The starting design was a 65-residue minibinder that laid two helices and their connecting loop against a helical surface of a Staphylococcus transcriptional regulator.

Target sequence, possibly a single domain of the protein: MQMLELSRLDRKKLEEYISNFELYKRELRFTEYLIMENHEPDNVEGGQSNMVGRPVEAEVIKKNEDKKYRHLNDVVSGVQRLYDNSDLDTQELIRLRYWECPIGACEWKDIANHFCVSEAVIYRRRAAMLNELAKYIGYV

Starting binder sequence: MTLEERLEQALRNYARARRRLMEELERVEASGGRKGPSFRDALREYRRALRVVAALRRIRAIRSQ

Computed backbone of the complex, before any changes:
């Protein structure tokens, strides 16, 4: 059976998802707020009026933010699941490479030295990790 | 400007307004509190920017028929 291989562009995009995890969590929380705000009662503080286009504006915001919400939720939950299901070494790799990235200590050579393995071993760990992430988020 | 150029500009304005609103909400949450005039202005500008995008998309859809 042929396995689906990730292209170079696919790998770059998946790495961006990991790197931007905290930003995406902020965006997800904000998107949830925008969706919930459109469901608040008409007597919300701030003097809502029918002339502000309440029904049409609410539908436009909901349609736009629901699409963004679904995407962000898939990415955030996928990265969270990747991290939580990874062993301690892979969790540390994720933190060093993508989240903390200490100056002079987060290049792949530095990470291989940190784990006392070859770069080839680290590149194989990266490939396996990205394949799992693709599976968790439905990245086809 | 062409319709496509207008839409691109409107999308950039929408993204800016959306980001500003997010920042204002975070400030409100960090302060424990109240949605003041700055937050309400940001919300108004976000809604305006989104309406412009929606209007331009509708015009483009009509022209493509």
């Amino acid at each position: 059976m042929q396995m689906l291989e990730l292209s170079r562009l696919d790998r770059k995009k998946l790495e961006e998802y990991i790197s931007n995890f905290e930003l995406y969590k902020r965006e997800l929380r904000f998107t949830e707020y925008l969706i919930m705000e459109n469901h608040e009662p008409d007597n919300v503080e701030g003097g809502q009026s029918n002339m502000v286009g309440r029904p049409v504006e609410a539908e436009v915001i909901k349609k736009n933010e629901d699409k963004k919400y679904r995407h962000l939720n898939d990415v955030v939950s996928g990265v969270q699941r990747l991290y939580d299901n990874s062993d301690l070494d892979t969790q540390e790799l994720i933190r060093l490479r993508y989240w903390e990235c200490p100056i002079g200590a987060c290049e792949w050579k530095d990470i291989a030295n940190h784990f006392c393995v070859s770069e080839a071993v680290i590149y194989r760990r990266r490939a396996a990790m990205l394949n799992e992430l693709a599976k968790y988020i439905g990245y086809v | 400007m062409t319709l496509e150029e207008r839409l691109e500009q409107a999308l950039r304005n929408y993204a800016r307004a959306r980001r500003r609103l997010m920042e204002e909400l975070e400030r409100v949450e960090a302060s424990g509190g109240r949605k003041g005039p700055s937050f309400r202005d940001a919300l108004r500008e976000y809604r305006r920017a989104l309406r412009v995008v929606a209007a331009l998309r509708r015009i483009r859809a009509i022209r493509s028929q």

On the binder's first helix, L21, M22 and L25 gathered around target F30, while R18 formed salt bridges with target E27 and E65, and Y14 hydrogen-bonded to target N64 and E65. Binder L25, K35 and F39 met target Y33. On the second helix, Y46 and L50 covered the nonpolar patch of target L34, V60 and I61. Every structure described here, and every gain, loss or lack of change in binding, is a computational estimate rather than a measurement.

When R18T/K35G was introduced into the starting design, the prediction was looser binding. Besides its salt bridges, binder R18 had hydrogen-bonded to target T31 and rested against target F30, while K35 in the binder's loop had hydrogen-bonded to target Y33. The variant could not be placed reliably on the target. Threonine lacks arginine's reach and charge, and glycine can loosen a loop, so either mutation may have been responsible.

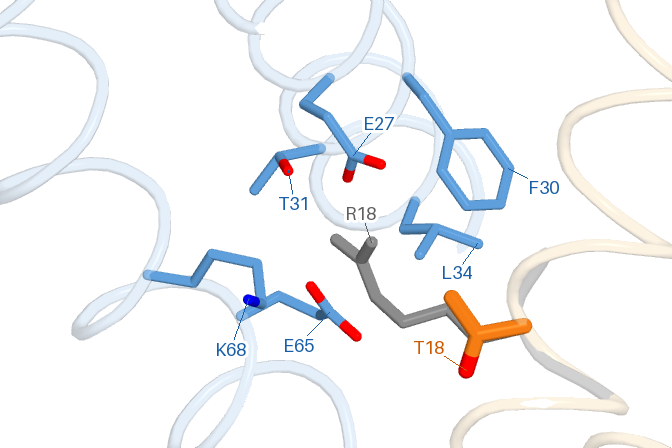
R18T is overlaid on the earlier pose near target E27, F30, T31 and E65, with the old side chain gray, the new one orange and target residues blue. The close-ups each come from a single predicted structure, whose polar contacts are dashed; the text goes by what most predictions agree on, which may be fewer bonds.

The computed effect of E26Y on binding was neutral, and the starting design remained the current lead. This first-helix position traded a salt bridge with target R26 for ring packing against the same arginine. Elsewhere, the second helix gained contacts with target V56 and E57, while binder R18 lost its bridge to target E27 and binder F39 left target Y33. These gains and losses may have cancelled.

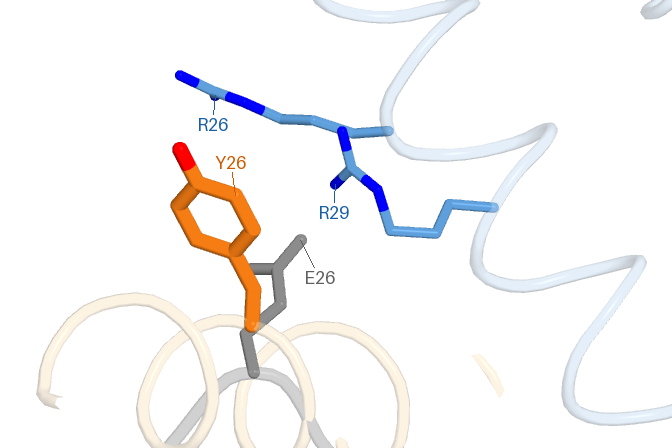
E26Y is shown beside target R26 and R29.

The L25M/Y46N variant was predicted to bind far less strongly than the current lead. Binder L25 had touched target F30 and Y33, and binder Y46 had covered target L34 and I61 while hydrogen-bonding to target E65. No dependable pose emerged. A small, polar asparagine would probably cover that patch poorly, although its effect could not be separated from the methionine's.

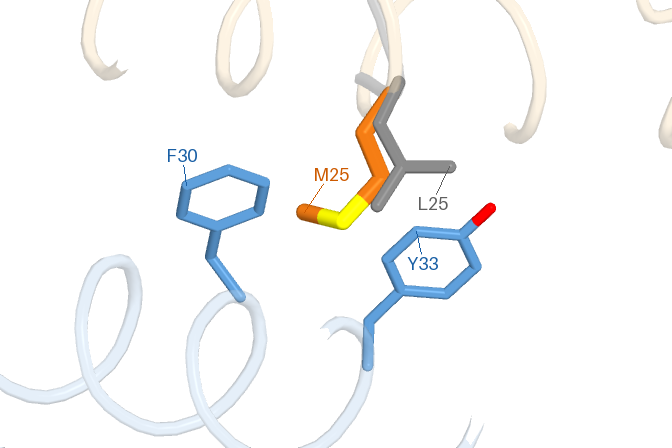
L25M is overlaid on the earlier pose beside target F30 and Y33.

With L25Y, the prediction was tighter binding, and the variant became the current lead. Tyrosine lay against target F30 and Y33 just as leucine had, but its broad ring plausibly fitted these aromatic neighbors better. New packing also appeared between binder M22 and target R26, and between binder L50 and R51 and target E57.

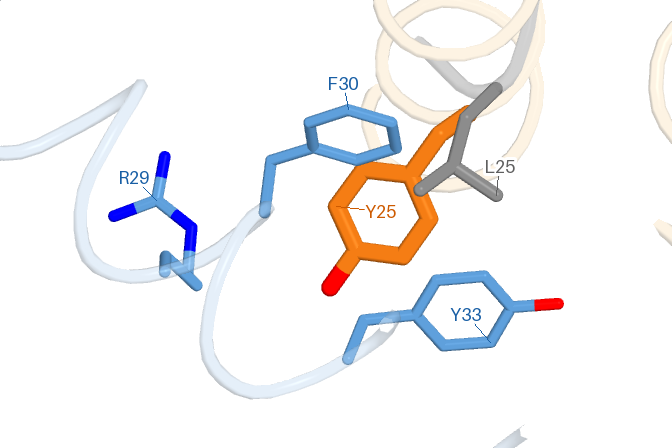
L25Y is shown with target R29, F30 and Y33.

Adding L21T/E26Y had a favorable effect on predicted binding, and both mutations were carried forward. Binder T21 kept the leucine's contact with target F30. Binder Y26 gave up the salt bridge to target R26, instead hydrogen-bonding to its backbone and lying against target R26 and R29. E26Y had been neutral in the starting design and L21T was not tested alone, so the gain could have come from either mutation or from their combination with binder Y25.

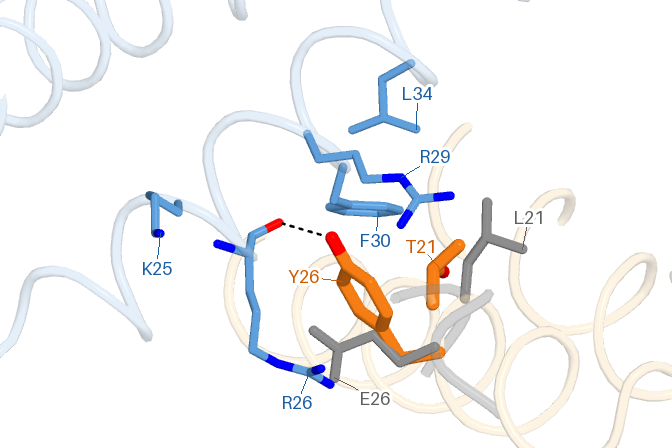
L21T and E26Y are shown with target R26, R29, F30 and L34.

The Y25L variant appeared, in the model, to bind far less strongly than the current lead. With the ring removed from target F30 and Y33, the binder no longer had a well-defined placement. Leucine had been adequate for a pose in the starting design, which suggested that the binder relied more on Y25 once T21 and Y26 were present.

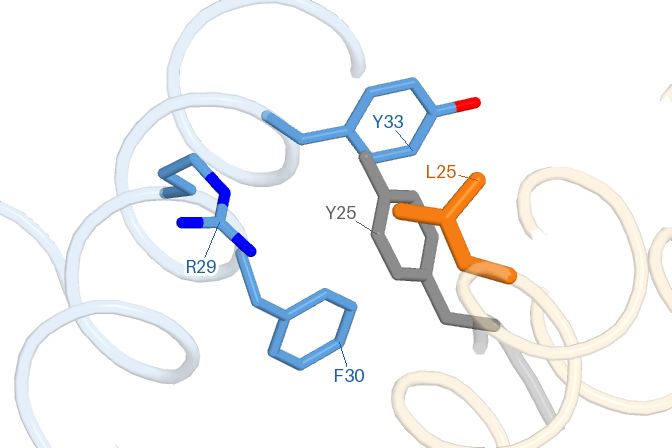
Y25L is shown next to target R29, F30 and Y33.

Introducing Y25Q/L50D led to much looser predicted binding. Glutamine replaced the ring facing target F30 and Y33, and aspartate replaced a leucine that had contacted target V60, I61 and N64. The pose was too uncertain to give new contacts. Losing aromatic packing and placing a charge against nonpolar side chains were both plausible costs, but the pair did not distinguish them.

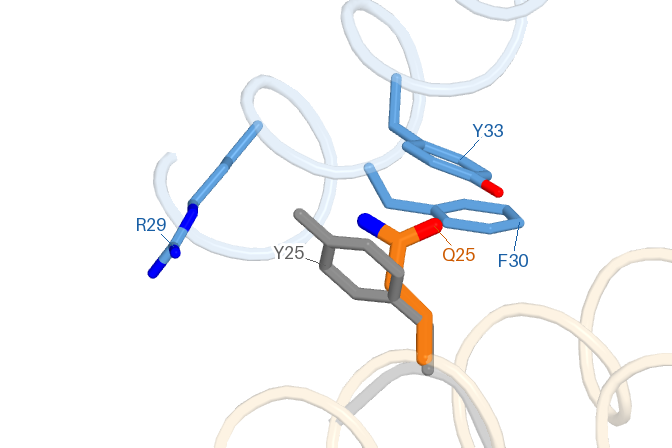
Y25Q is overlaid on the earlier pose near target R29, F30 and Y33.

For R57E, the estimated effect on binding was neutral, and the mutation was not kept. Late in the second helix, binder R57 had hydrogen-bonded to target N64, whereas glutamate formed a salt bridge with target K63. Binder R60 also came close to that like-charged lysine, and binder Y14 and Y46 lost contacts with target N64 and I61, respectively. These changes may have offset the new charge pair.

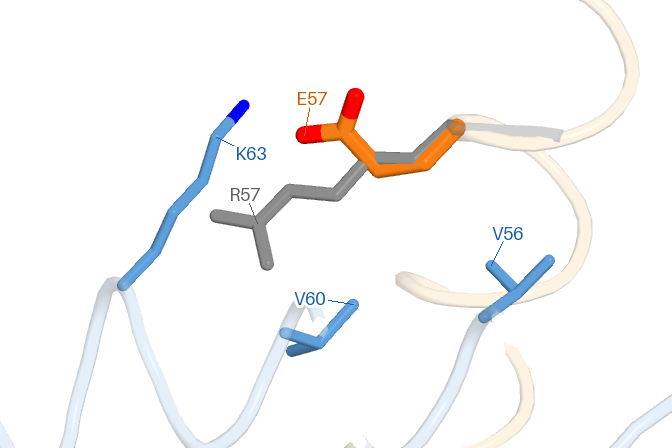
R57E is shown with target V56, V60 and K63, with the old binder overlaid on the new pose.

The E29W variant was computed to bind much more weakly than the current lead. Binder E29, on the first helix, had formed a salt bridge with target R29, and with tryptophan there no trustworthy pose was found. The lost charge pairing, the bulk of the indole ring, or both could account for this.

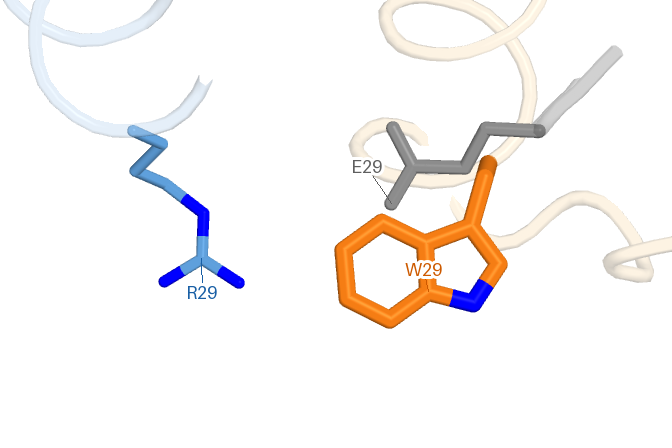
E29W is shown beside target R29.

When R18L was introduced, modelled binding loosened. Leucine held no consistent contact, whereas arginine had bridged target E27 and E65, hydrogen-bonded to target T31 and packed against target F30, L34 and K68. The binder shifted, bringing its R19 to target F30 and E65 while its Y14 lost both hydrogen bonds and its T21 left target F30. That a neighboring arginine moved in suggested a site suited to a long, positive side chain.

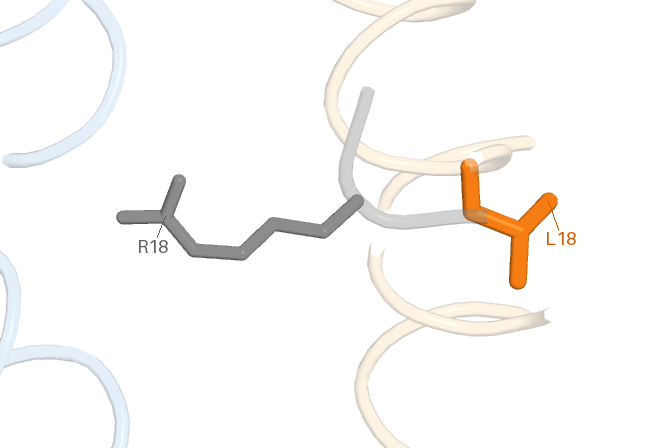
R18L is shown with the old binder overlaid on the new pose and no target residue near enough to draw.

The predicted effect of F39Y was unfavorable. On the second helix, binder F39 had rested against target Y33, and tyrosine kept that packing while adding a hydrogen bond to the same residue. The contacts did not explain the decline, although a hydroxyl at an interface can cost more in lost solvation than its hydrogen bond returns.

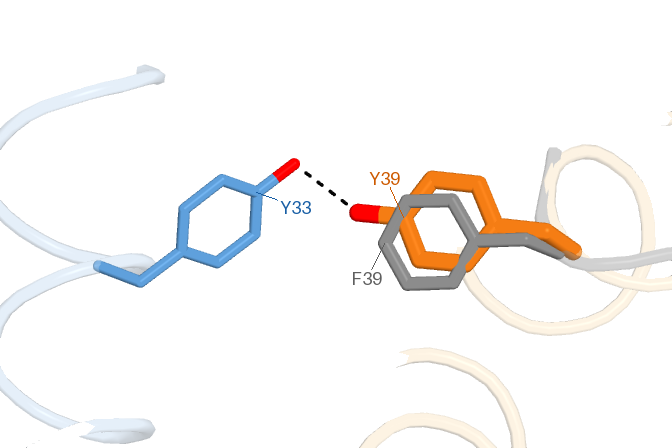
F39Y is shown beside target Y33.

The L50A variant seemed, by prediction, to bind more strongly than the current lead, and replaced it. Binder L50 had contacted target V60, I61 and N64, while alanine sat against target E57, V60 and I61. Binder Y14, R18 and R51 gained packing with target N64, E65 and V56, respectively. The smaller side chain, which also favors helices, may have let the binder settle closer.

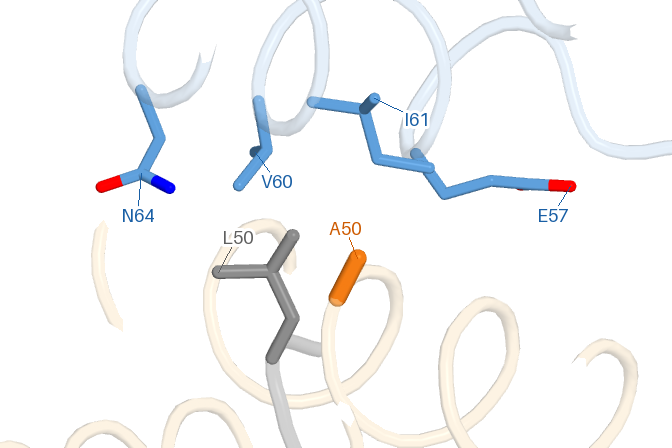
L50A is shown with target E57, V60, I61 and N64.

Introducing Y25L into this A50-containing lead gave far looser predicted binding. This time a pose persisted, in which leucine touched target F30 but no longer reached target Y33. Binder R18 and M22 lost contacts with target E27, and binder E29 lost its bridge to target R29. The tyrosine therefore seemed to help seat a long stretch of the first helix.

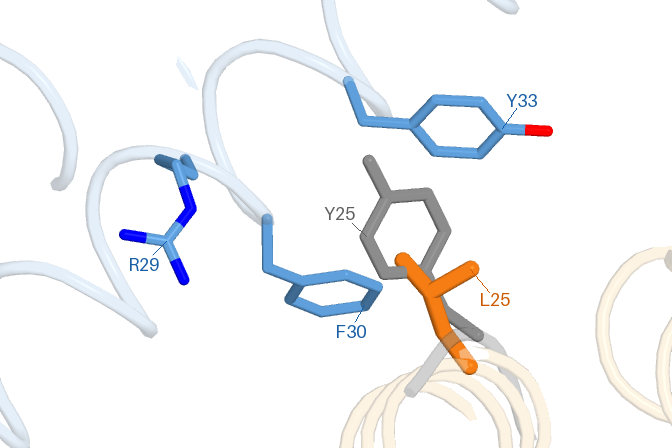
Y25L is drawn with target R29, F30 and Y33.

Y46F had essentially no effect on computed binding, and tyrosine was retained. Phenylalanine preserved the packing against target L34 and I61 but could not hydrogen-bond to target E65. The ring, more than its hydroxyl, appeared to supply what mattered at this position.

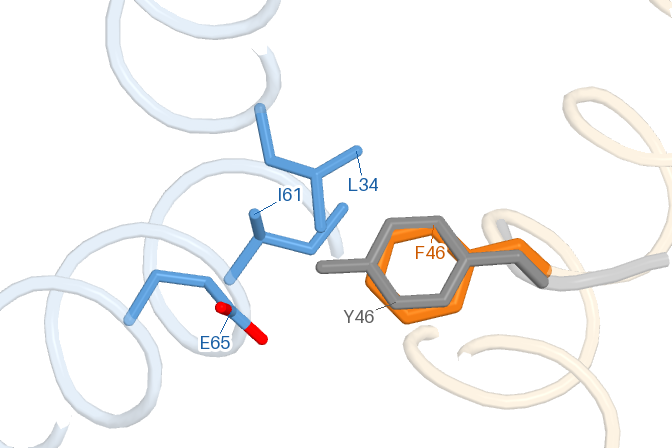
Y46F is shown with target L34, I61 and E65.

The Y26M variant was expected to bind about as strongly as the current lead, which stayed unchanged. Methionine lost the hydrogen bond to the backbone of target R26 but packed against target L23, R26 and E27. A flexible nonpolar chain apparently served about as well here as the ring and its hydrogen bond.

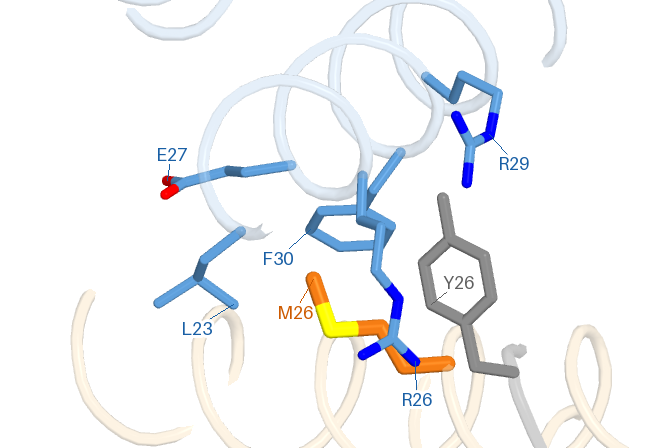
Y26M is shown among target L23, R26, E27, R29 and F30.

When R57K was introduced, predicted binding held steady, and arginine was retained. In the current lead, binder R57 only grazed target V60, and lysine made no consistent contact with the target. Exchanging one positive side chain for another at the edge of the interface probably disturbed little, in keeping with the neutral result for glutamate at the same position.

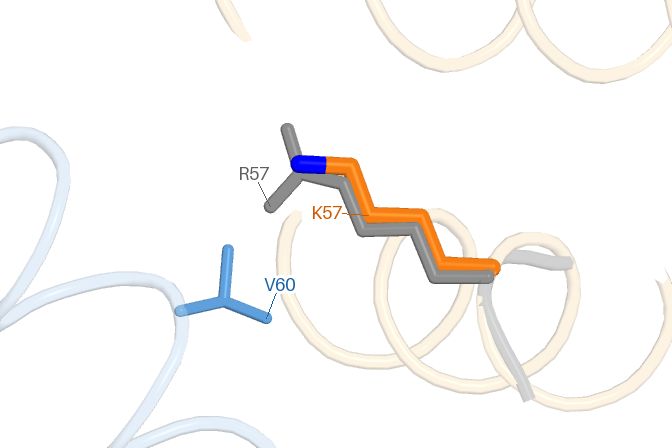
R57K is shown near target V60.

The computed effect of Y46R on binding was strongly unfavorable. Arginine still touched target L34 but lost the packing on target I61 and the hydrogen bond to target E65, and it formed no salt bridge with that glutamate. Binder Y14, A50 and R51 also lost packing. Together with the tolerance for phenylalanine, this pointed to a need for a broad nonpolar surface between target L34 and I61.

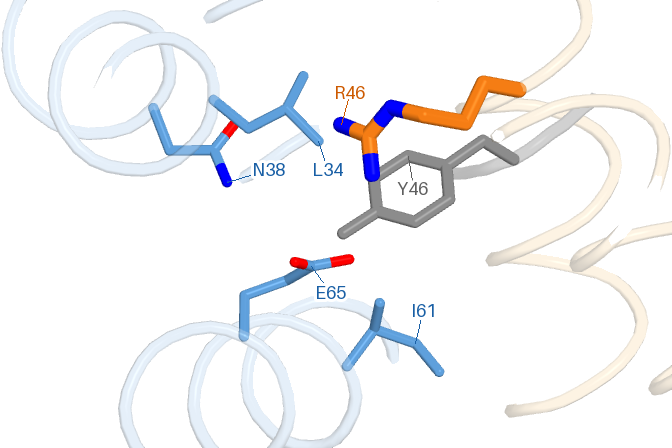
Y46R is shown with target L34, N38, I61 and E65.

The best design overall was L21T/L25Y/E26Y/L50A, which had a confidently modelled interface and was predicted to bind far better than the starting design.

Final binder sequence: MTLEERLEQALRNYARARRRTMEEYYRVEASGGRKGPSFRDALREYRRAARVVAALRRIRAIRSQ

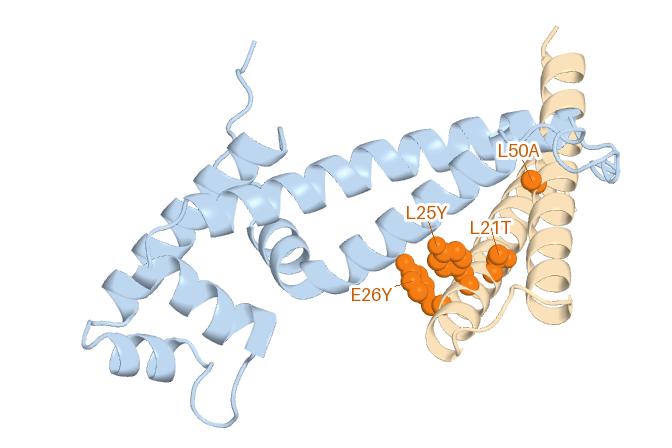
The whole final complex is shown with the target pale blue, the binder pale orange and the side chains changed by L21T/L25Y/E26Y/L50A as orange spheres.

The predictions favored a binder anchored by tyrosine at position 25 against target F30 and Y33, arginine at 18 between target E27 and E65, and an aromatic ring at 46, either tyrosine or phenylalanine, across target L34 and I61. Around these, they preferred alanine to leucine at binder position 50, facing target V60 and I61, and supported keeping glutamate at 29 opposite target R29 and phenylalanine at 39 beside target Y33. Binder position 26 accepted tyrosine or methionine, and 57 accepted either charge. Threonine at binder position 21 was part of the best design, but its own benefit was not established.

The changes to avoid, on these predictions, were leucine at binder positions 18 or 25, tryptophan at 29, arginine at 46 and an added hydroxyl at 39. Threonine at 18, glutamine or methionine at 25, glycine at 35, asparagine at 46 and aspartate at 50 appeared only in unfavorable pairs and remained suspect. Overall, the modelled target rewarded well-fitted rings on its nonpolar patches and preserved charge pairs at binder positions 18 and 29, while an extra hydrogen bond or salt bridge was no guarantee of improvement.